# A nanobody interface on a bacterial divalent cation tolerance protein

A tryptophan, lying on a strand among tyrosines and glutamates, is the largest side chain in the site studied here on a bacterial divalent cation tolerance protein. The binder was a nanobody, mutated in successive trials that were each compared with the best design so far, called the parent. All structures and binding effects were computed, and none has been tested by experiment.

Target sequence: MTDTLIVLTNLPDAATADALAARLVEARLVACVNILAPCRSVYRWQGAVERAEEIPLLMKTTAERYPALEAAIREQHPYELPEIVAVPVMRGLPAYLDWVAAETALAPTDGAPPPSAK

Starting nanobody: QVQLQESGGGLVQAGGSLRLSCAASGRTSSLWFMGWFRQAPGKEREFVAAVNLKSDSTYYADSVKGRFTISRDNAKNTVFLQMNSLKPEDTAVYYCAGAEKIGRSPRSLGYDYWGKGTQVTVSS

Folding the sequences together gives this model.
Amino acid sequence: MTDTLIVLTNLPDAATADALAARLVEARLVACVNILAPCRSVYRWQGAVERAEEIPLLMKTTAERYPALEAAIREQHPYELPEIVAVPVMRGLPAYLDWVAAETALAPTDGAPPPSAK
Amino acid sequence: QVQLQESGGGLVQAGGSLRLSCAASGRTSSLWFMGWFRQAPGKEREFVAAVNLKSDSTYYADSVKGRFTISRDNAKNTVFLQMNSLKPEDTAVYYCAGAEKIGRSPRSLGYDYWGKGTQVTVSS
């Protein structure tokens, strides 16, 4: 068992998926988002069977970042009850898993200016 | 919170066109979707078209694809439904709807705000 999670959600259109994916990576809540091919969803909602075309997102993050990721998706997702599920990564290429952890680590403190020539 | 007002309904001959407008007022910045639904006499309210106000993506019922176009005025809070090639089976009361979040799909009836409706009658 690694500390890495695959997290899944579905979105109603590609533009919404692109926007959410970019914001989550920029916030370092995920290392990577795969925006998958459209899927056909069939589900029951409020007593009726419904059908939709959706864009699945496959996200890679860590157990430590998951609570913040879930909150960010809930805030930015157009659904009242968004699909948000996590699957633990049992094994992976160690360098890749290390990269996931590094890219989801919190940013340095604001008091550490970048190195400068002056 | 949000108020919706439809206009543009009326009587038209089969094959004709109409343009419906829906003006939103109130806390409109909270809206994520706006759309059109319709209800014919003796039938259930059904989805017609919707637009994602944040992405500009559009959604159509199969029965209206290629004939109806949903659009909006970027300056504000108004959504239009251009209805071309009208058929008698398009006769219905048309409702504008708006949602801050939708339950599960833009096609669902789970919108938060509804207009009073405007009658569209297509004569044969």

Residues are numbered sequentially along each chain, without an antibody numbering scheme.

## The three binding loops

Initially, the nanobody's CDR1 lay against target residues 76 to 78, CDR2 surrounded target Asp13, and CDR3 ran along target residues 78 to 80 toward Tyr43 and Trp45.

Trial 1 changed binder tyrosine 59 to histidine and arginine 104 to tyrosine. Tyr59, in CDR2, had hydrogen-bonded to target Asp13, while Arg104, in CDR3, had rested on target Tyr43, Trp45 and Tyr79 and formed a salt bridge with Glu54. The pair was predicted to be strongly deleterious. No reliable complex emerged, and losing the salt bridge was one possible cause.

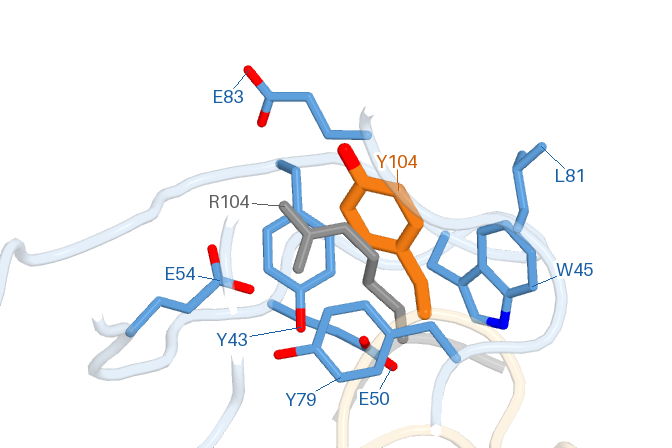
Arginine 104 to tyrosine near target Tyr43, Trp45, Glu54 and Tyr79, with the old side chain gray, the new one orange and target residues blue. Here and below, any dashes link polar atoms that lie close in one sampled model; the discussion ignores those that don't recur across predictions.

Trial 2 mutated CDR1, taking tryptophan 32 to phenylalanine and phenylalanine 33 to asparagine. Both had touched target Pro78, and Trp32 also covered Gln76 and His77. By the model, the variant was far less likely to bind. Its position was uncertain, perhaps because less aromatic surface remained to cover the proline.

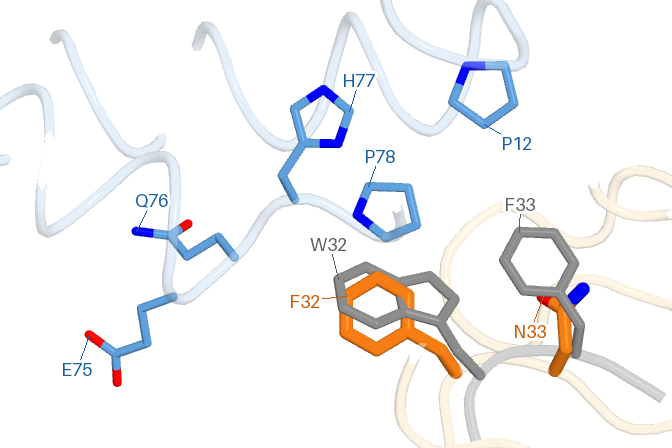
Tryptophan 32 to phenylalanine and phenylalanine 33 to asparagine, beside target Gln76, His77 and Pro78.

In trial 3, binder tyrosine 59 to lysine and arginine 104 to valine altered the same contacts with target Asp13 and the aromatic patch. The predicted effect was severely deleterious, with no dependable pose. Lysine could in principle pair with aspartate, but valine lacks arginine's reach and charge.

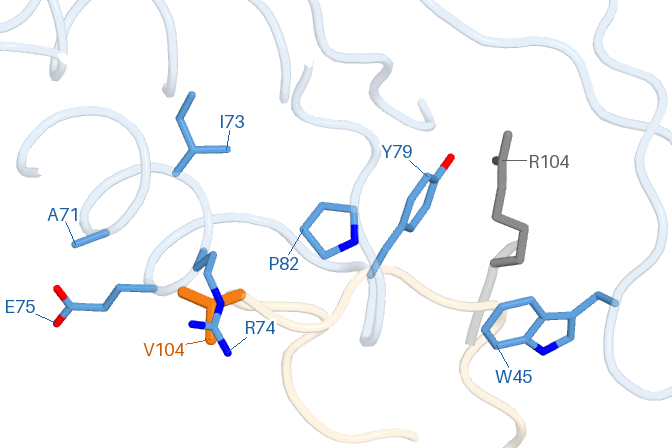
Arginine 104 to valine, overlaid on the parent's pose, with target Trp45, Arg74, Glu75 and Tyr79.

Trial 4 combined binder serine 57 to asparagine with isoleucine 102 to tryptophan. Ser57 had hydrogen-bonded to target Asp13; Ile102 had leaned on target Tyr79 and made backbone-to-backbone hydrogen bonds with Pro78 and Glu80. Binding became much less likely in the model, which could not place the nanobody with confidence. Either larger side chain may have crowded its partner.

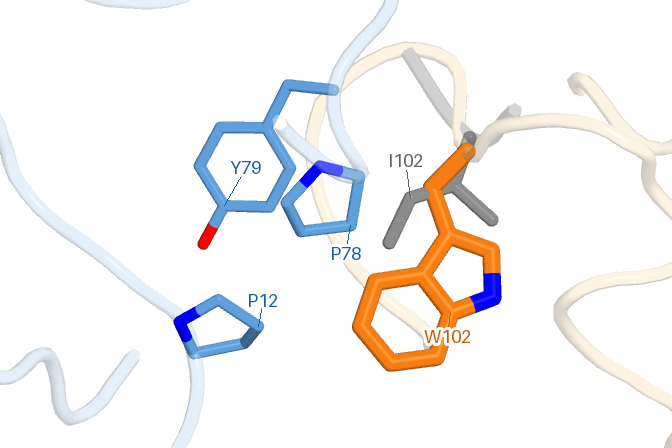
Isoleucine 102 to tryptophan beside target Pro12, Pro78 and Tyr79.

## Around the target's Pro78 loop

Trial 5 changed binder phenylalanine 33 to leucine and lysine 101 to arginine. Phe33 had contacted target Pro78, and Lys101 had stretched along Pro78, Tyr79 and Glu80 while hydrogen-bonding to the backbone of Arg74 and His77. These mutations were predicted to be highly deleterious. With no trustworthy pose, the contacts offered no explanation.

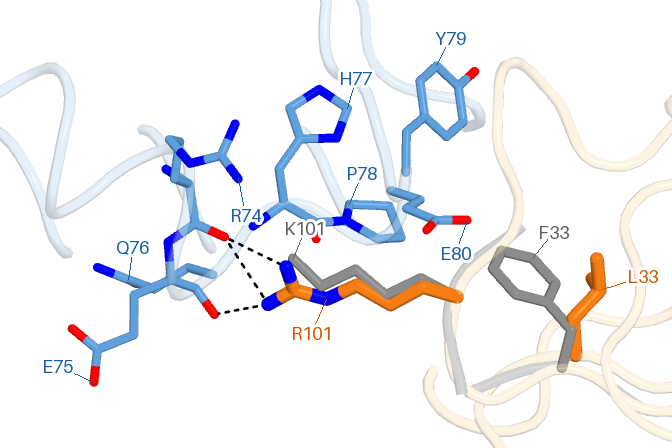
Lysine 101 to arginine and phenylalanine 33 to leucine, with target residues Arg74 to Glu80.

Trial 6 paired lysine 101 to arginine, at that same loop, with lysine 54 to arginine, a CDR2 position without steady target contact. The design was more likely to bind, by the model, and became the parent. Arg101 kept the packing and bonded to the backbone of target Glu75 and His77, plausibly because its guanidinium group can serve several carbonyls. Arg54 made no lasting contact. Binder Arg104 gained a backbone hydrogen bond to target Tyr79 but left Trp45, and binder Pro106 left target Pro12. The comparison implicated Leu33 in trial 5.

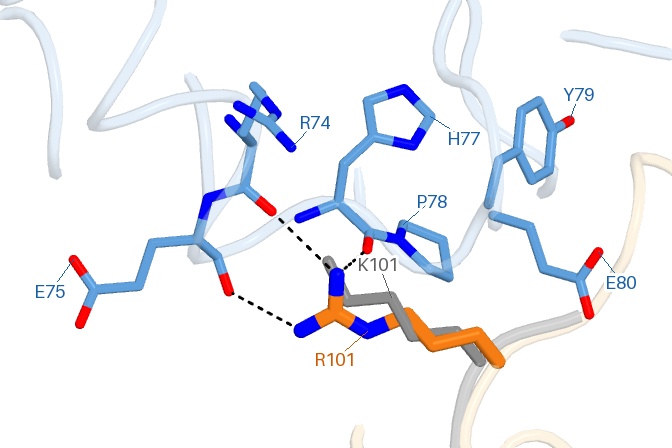
Lysine 101 to arginine near target Glu75, His77, Pro78, Tyr79 and Glu80.

## CDR3 and the Trp45 surface

Trial 7 took leucine 109 to aspartate and glycine 110 to tyrosine, two CDR3 positions that had not consistently touched the target. The pair was predicted to be beneficial and was carried forward. Asp109 stayed clear, whereas Tyr110 settled against target Trp45, Gln46 and Glu80, a new contact surface that probably contributed. Binder Asp112 also ceased to lie near the like-charged target Glu80, and binder Phe33 lost its contact with Pro78.

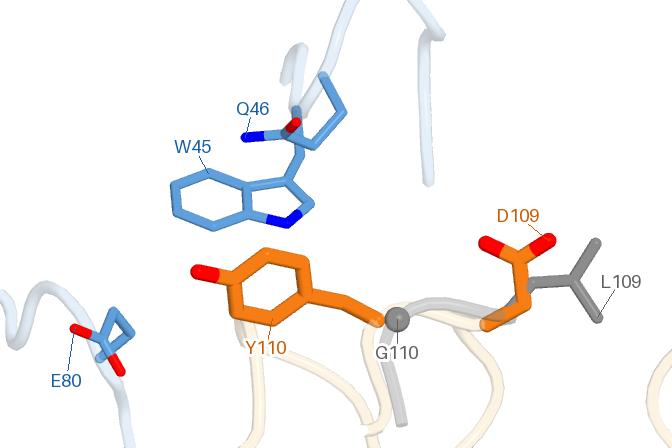
Glycine 110 to tyrosine and leucine 109 to aspartate, with target Trp45, Gln46 and Glu80.

Trial 8 introduced serine 29 to aspartate in CDR1 and glycine 103 to serine in CDR3. Ser29 had no stable partner, and Gly103 only grazed target Trp45 and residues 79 to 81. The model rated this design more likely to bind, making it the new parent. Ser103 fitted against Trp45 and hydrogen-bonded to target Glu50, suggesting that a small hydroxyl side chain suited the gap. Asp29 made no steady contact, though an indirect effect remained possible.

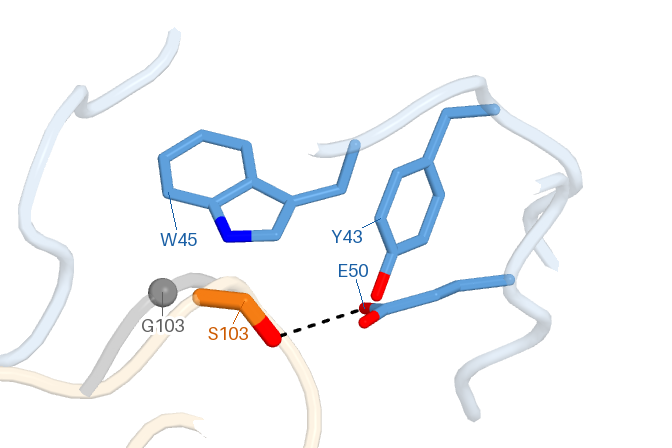
Glycine 103 to serine beside target Tyr43, Trp45 and Glu50.

In trial 9, binder serine 103 to arginine and tyrosine 110 to lysine replaced both new neighbors of target Trp45. The prediction was deleterious. Arg103 still touched Trp45 but bonded to Gln46 instead of Glu50, and Lys110 found no steady partner. Binder Ser108 also lost its bond to Glu50, although Phe33 regained Pro78. Added positive charge apparently could not replace the lost packing and hydrogen bonds.

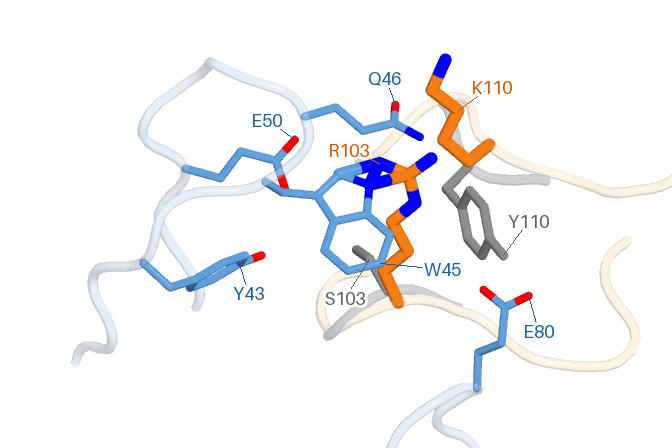
Serine 103 to arginine and tyrosine 110 to lysine, near target Trp45, Gln46, Glu50 and Glu80.

## Asp13 and the aromatic patch

Trial 10 changed binder tyrosine 59 to isoleucine and arginine 104 to glutamine. In this parent, Tyr59 bonded to target Asp13 and the Pro12 backbone, while Arg104 lay on Tyr43 and Tyr79 and paired with Glu54 and Glu83. The variant was much less likely to bind, by the model, and had no convincing pose. Loss of the hydroxyl, the charge or both may have been responsible.

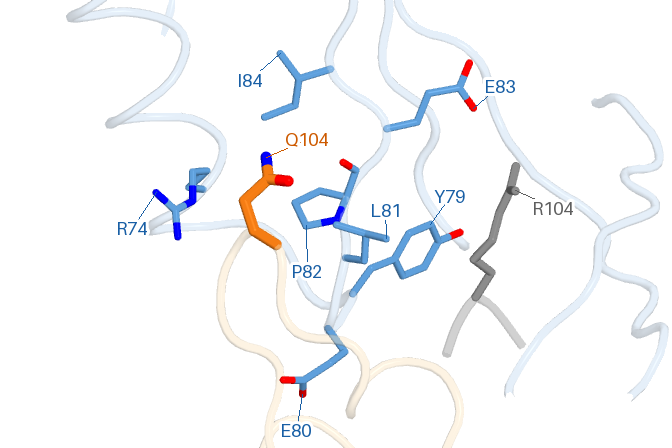
Arginine 104 to glutamine, overlaid on the parent's pose, near target Tyr79, Glu80 and Glu83.

Trial 11 made binder serine 57 to arginine and tyrosine 110 to arginine, replacing a hydrogen-bond donor to target Asp13 and the ring against Trp45, Gln46 and Glu80. This was predicted to be deleterious. Arg57 formed a salt bridge with target Glu53 and still touched Asp13, but no longer hydrogen-bonded to it. Arg110 engaged only Gln46. As with lysine, the Trp45 contact disappeared, suggesting that position 110 favored a ring.

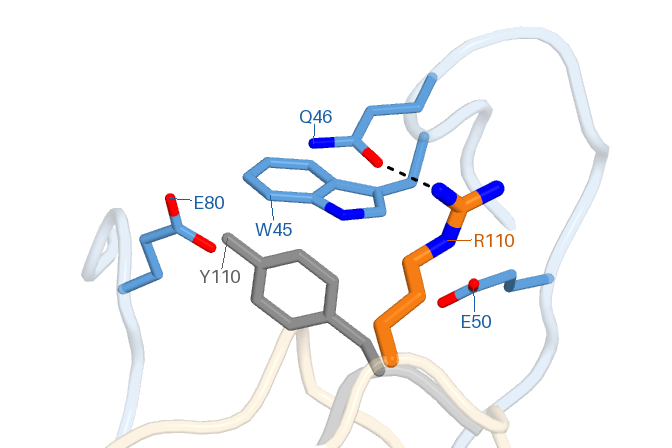
Tyrosine 110 to arginine with target Trp45, Gln46, Glu50 and Glu80.

Trial 12 took binder isoleucine 102 to asparagine and arginine 104 to glycine; both had packed against target Tyr79. The model judged binding far less likely and gave no reliable arrangement. Removing nonpolar surface and two salt bridges together plausibly left CDR3 poorly anchored.

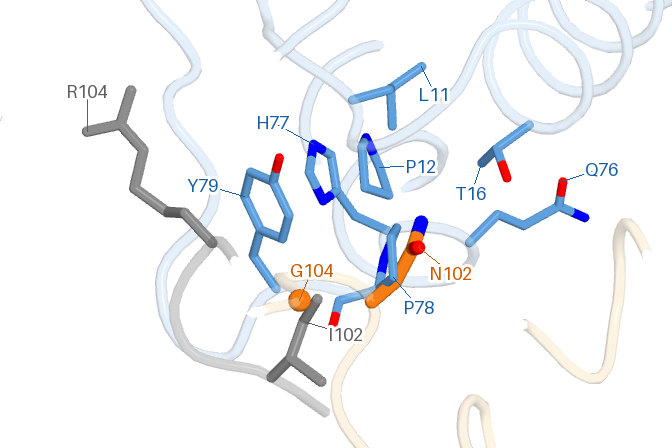
Isoleucine 102 to asparagine and arginine 104 to glycine, overlaid on the parent's pose, near target His77, Pro78 and Tyr79.

Trial 13 combined binder arginine 104 to histidine, at the aromatic patch, with serine 108 to histidine, where the serine had bonded to target Glu50. The pair was predicted to be deleterious. His104 touched Tyr43, Trp45 and Tyr79 and kept the backbone bond to Tyr79, while His108 bonded to Tyr43 and Glu50. Both salt bridges vanished, however, along with the bond from binder Ser103 to Glu50 and the contact of binder Tyr110 with Glu80. These losses seemingly outweighed the new contacts.

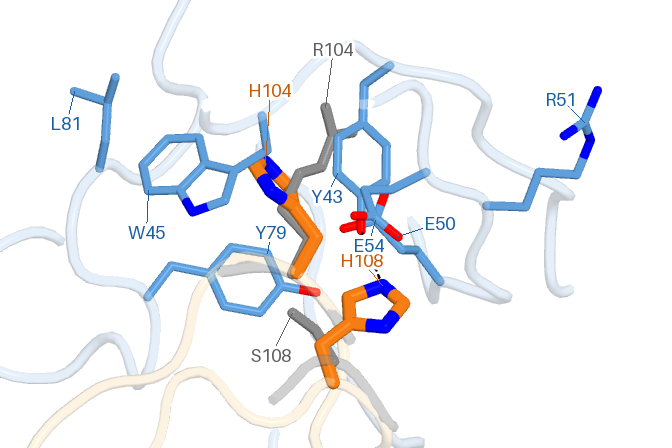
Arginine 104 to histidine and serine 108 to histidine, among target Tyr43, Trp45, Glu50, Glu54 and Tyr79.

## Hydrogen bonds across the site

Trial 14 changed binder asparagine 52 to lysine and arginine 101 to isoleucine. Asn52 had bonded to target Asp13 and Thr16, and Arg101 to the His77 backbone while lying along residues 78 to 80. The predicted effect was strongly deleterious, leaving the pose unresolved. Isoleucine has no side-chain donor, and lysine may have been too long for asparagine's place.

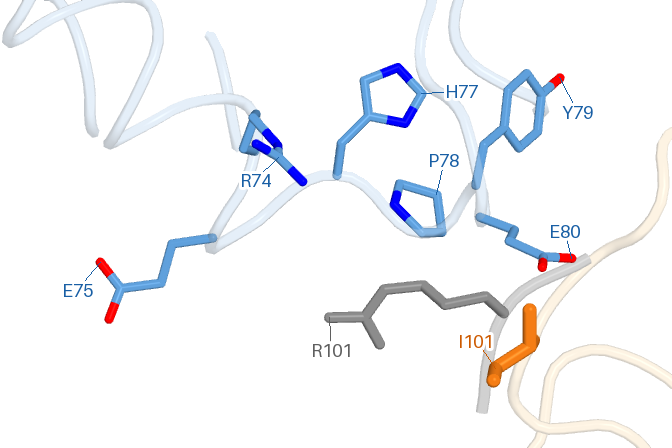
Arginine 101 to isoleucine beside target His77, Pro78, Tyr79 and Glu80.

In trial 15, binder tryptophan 32 to tyrosine altered the cover over target residues 76 to 78, and isoleucine 102 to glycine removed a side chain touching Tyr79. By the model, binding was much less likely, and no credible complex formed. Both mutations reduced packing surface, and glycine may have loosened the backbone pairing.

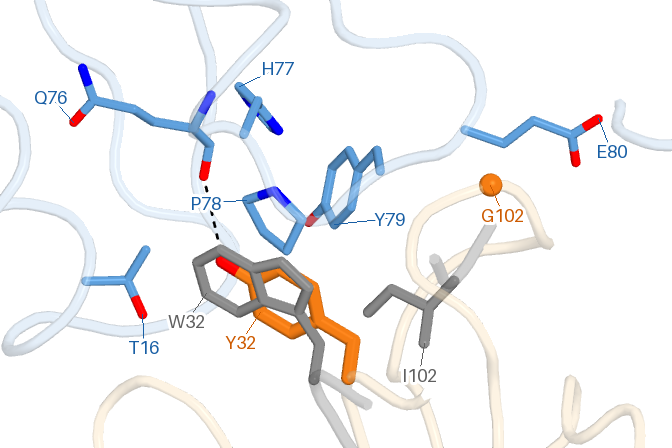
Tryptophan 32 to tyrosine and isoleucine 102 to glycine, with target Gln76, His77, Pro78 and Tyr79.

Trial 16 made binder serine 55 to leucine and serine 103 to aspartate. Ser55 had bonded to target Asp13 and touched Ala15, while Ser103 had engaged Trp45 and Glu50. The mutations were predicted to be severely deleterious, with no secure placement. Leucine cannot donate a side-chain hydrogen bond, and aspartate would be expected to repel Glu50.

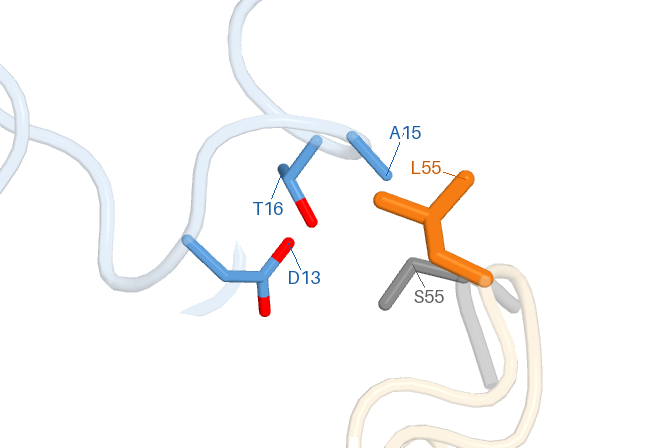
Serine 55 to leucine, overlaid on the parent's pose, near target Asp13, Ala15 and Thr16.

## The interface as a whole

The best design was that of trial 8, carrying Asp29, Arg54, Arg101, Ser103, Asp109 and Tyr110. By the model, it was far more likely to bind than the starting nanobody, and its interface was predicted with confidence.

Final nanobody: QVQLQESGGGLVQAGGSLRLSCAASGRTDSLWFMGWFRQAPGKEREFVAAVNLRSDSTYYADSVKGRFTISRDNAKNTVFLQMNSLKPEDTAVYYCAGAERISRSPRSDYYDYWGKGTQVTVSS

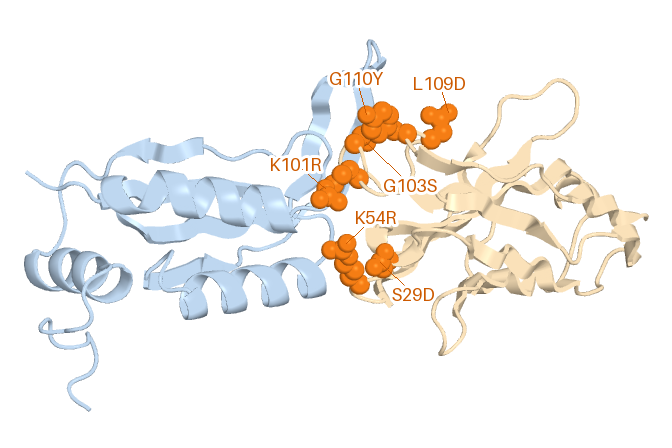
The final complex, with the target pale blue, the binder pale orange and side chains that differ from the start as orange spheres.

Because mutations came in pairs, individual preferences remained inferences. Around target Asp13, the predictions favored neutral hydrogen-bond donors: binder Asn52, Ser55, Ser57 and Tyr59. Along the Pro78 loop, they favored a broad ring at 32, a long cationic donor at 101 and isoleucine at 102, with Phe33 retained. At the aromatic patch, they favored Arg104 reaching target Glu54 and Glu83, small hydroxyls at 103 and 108 for Glu50, and tyrosine at 110 against Trp45. The modeled results argued against shrinking the packing residues, enlarging the serines, placing an acid beside Glu50, or trading fitted contacts for positive charge merely because the site is acidic.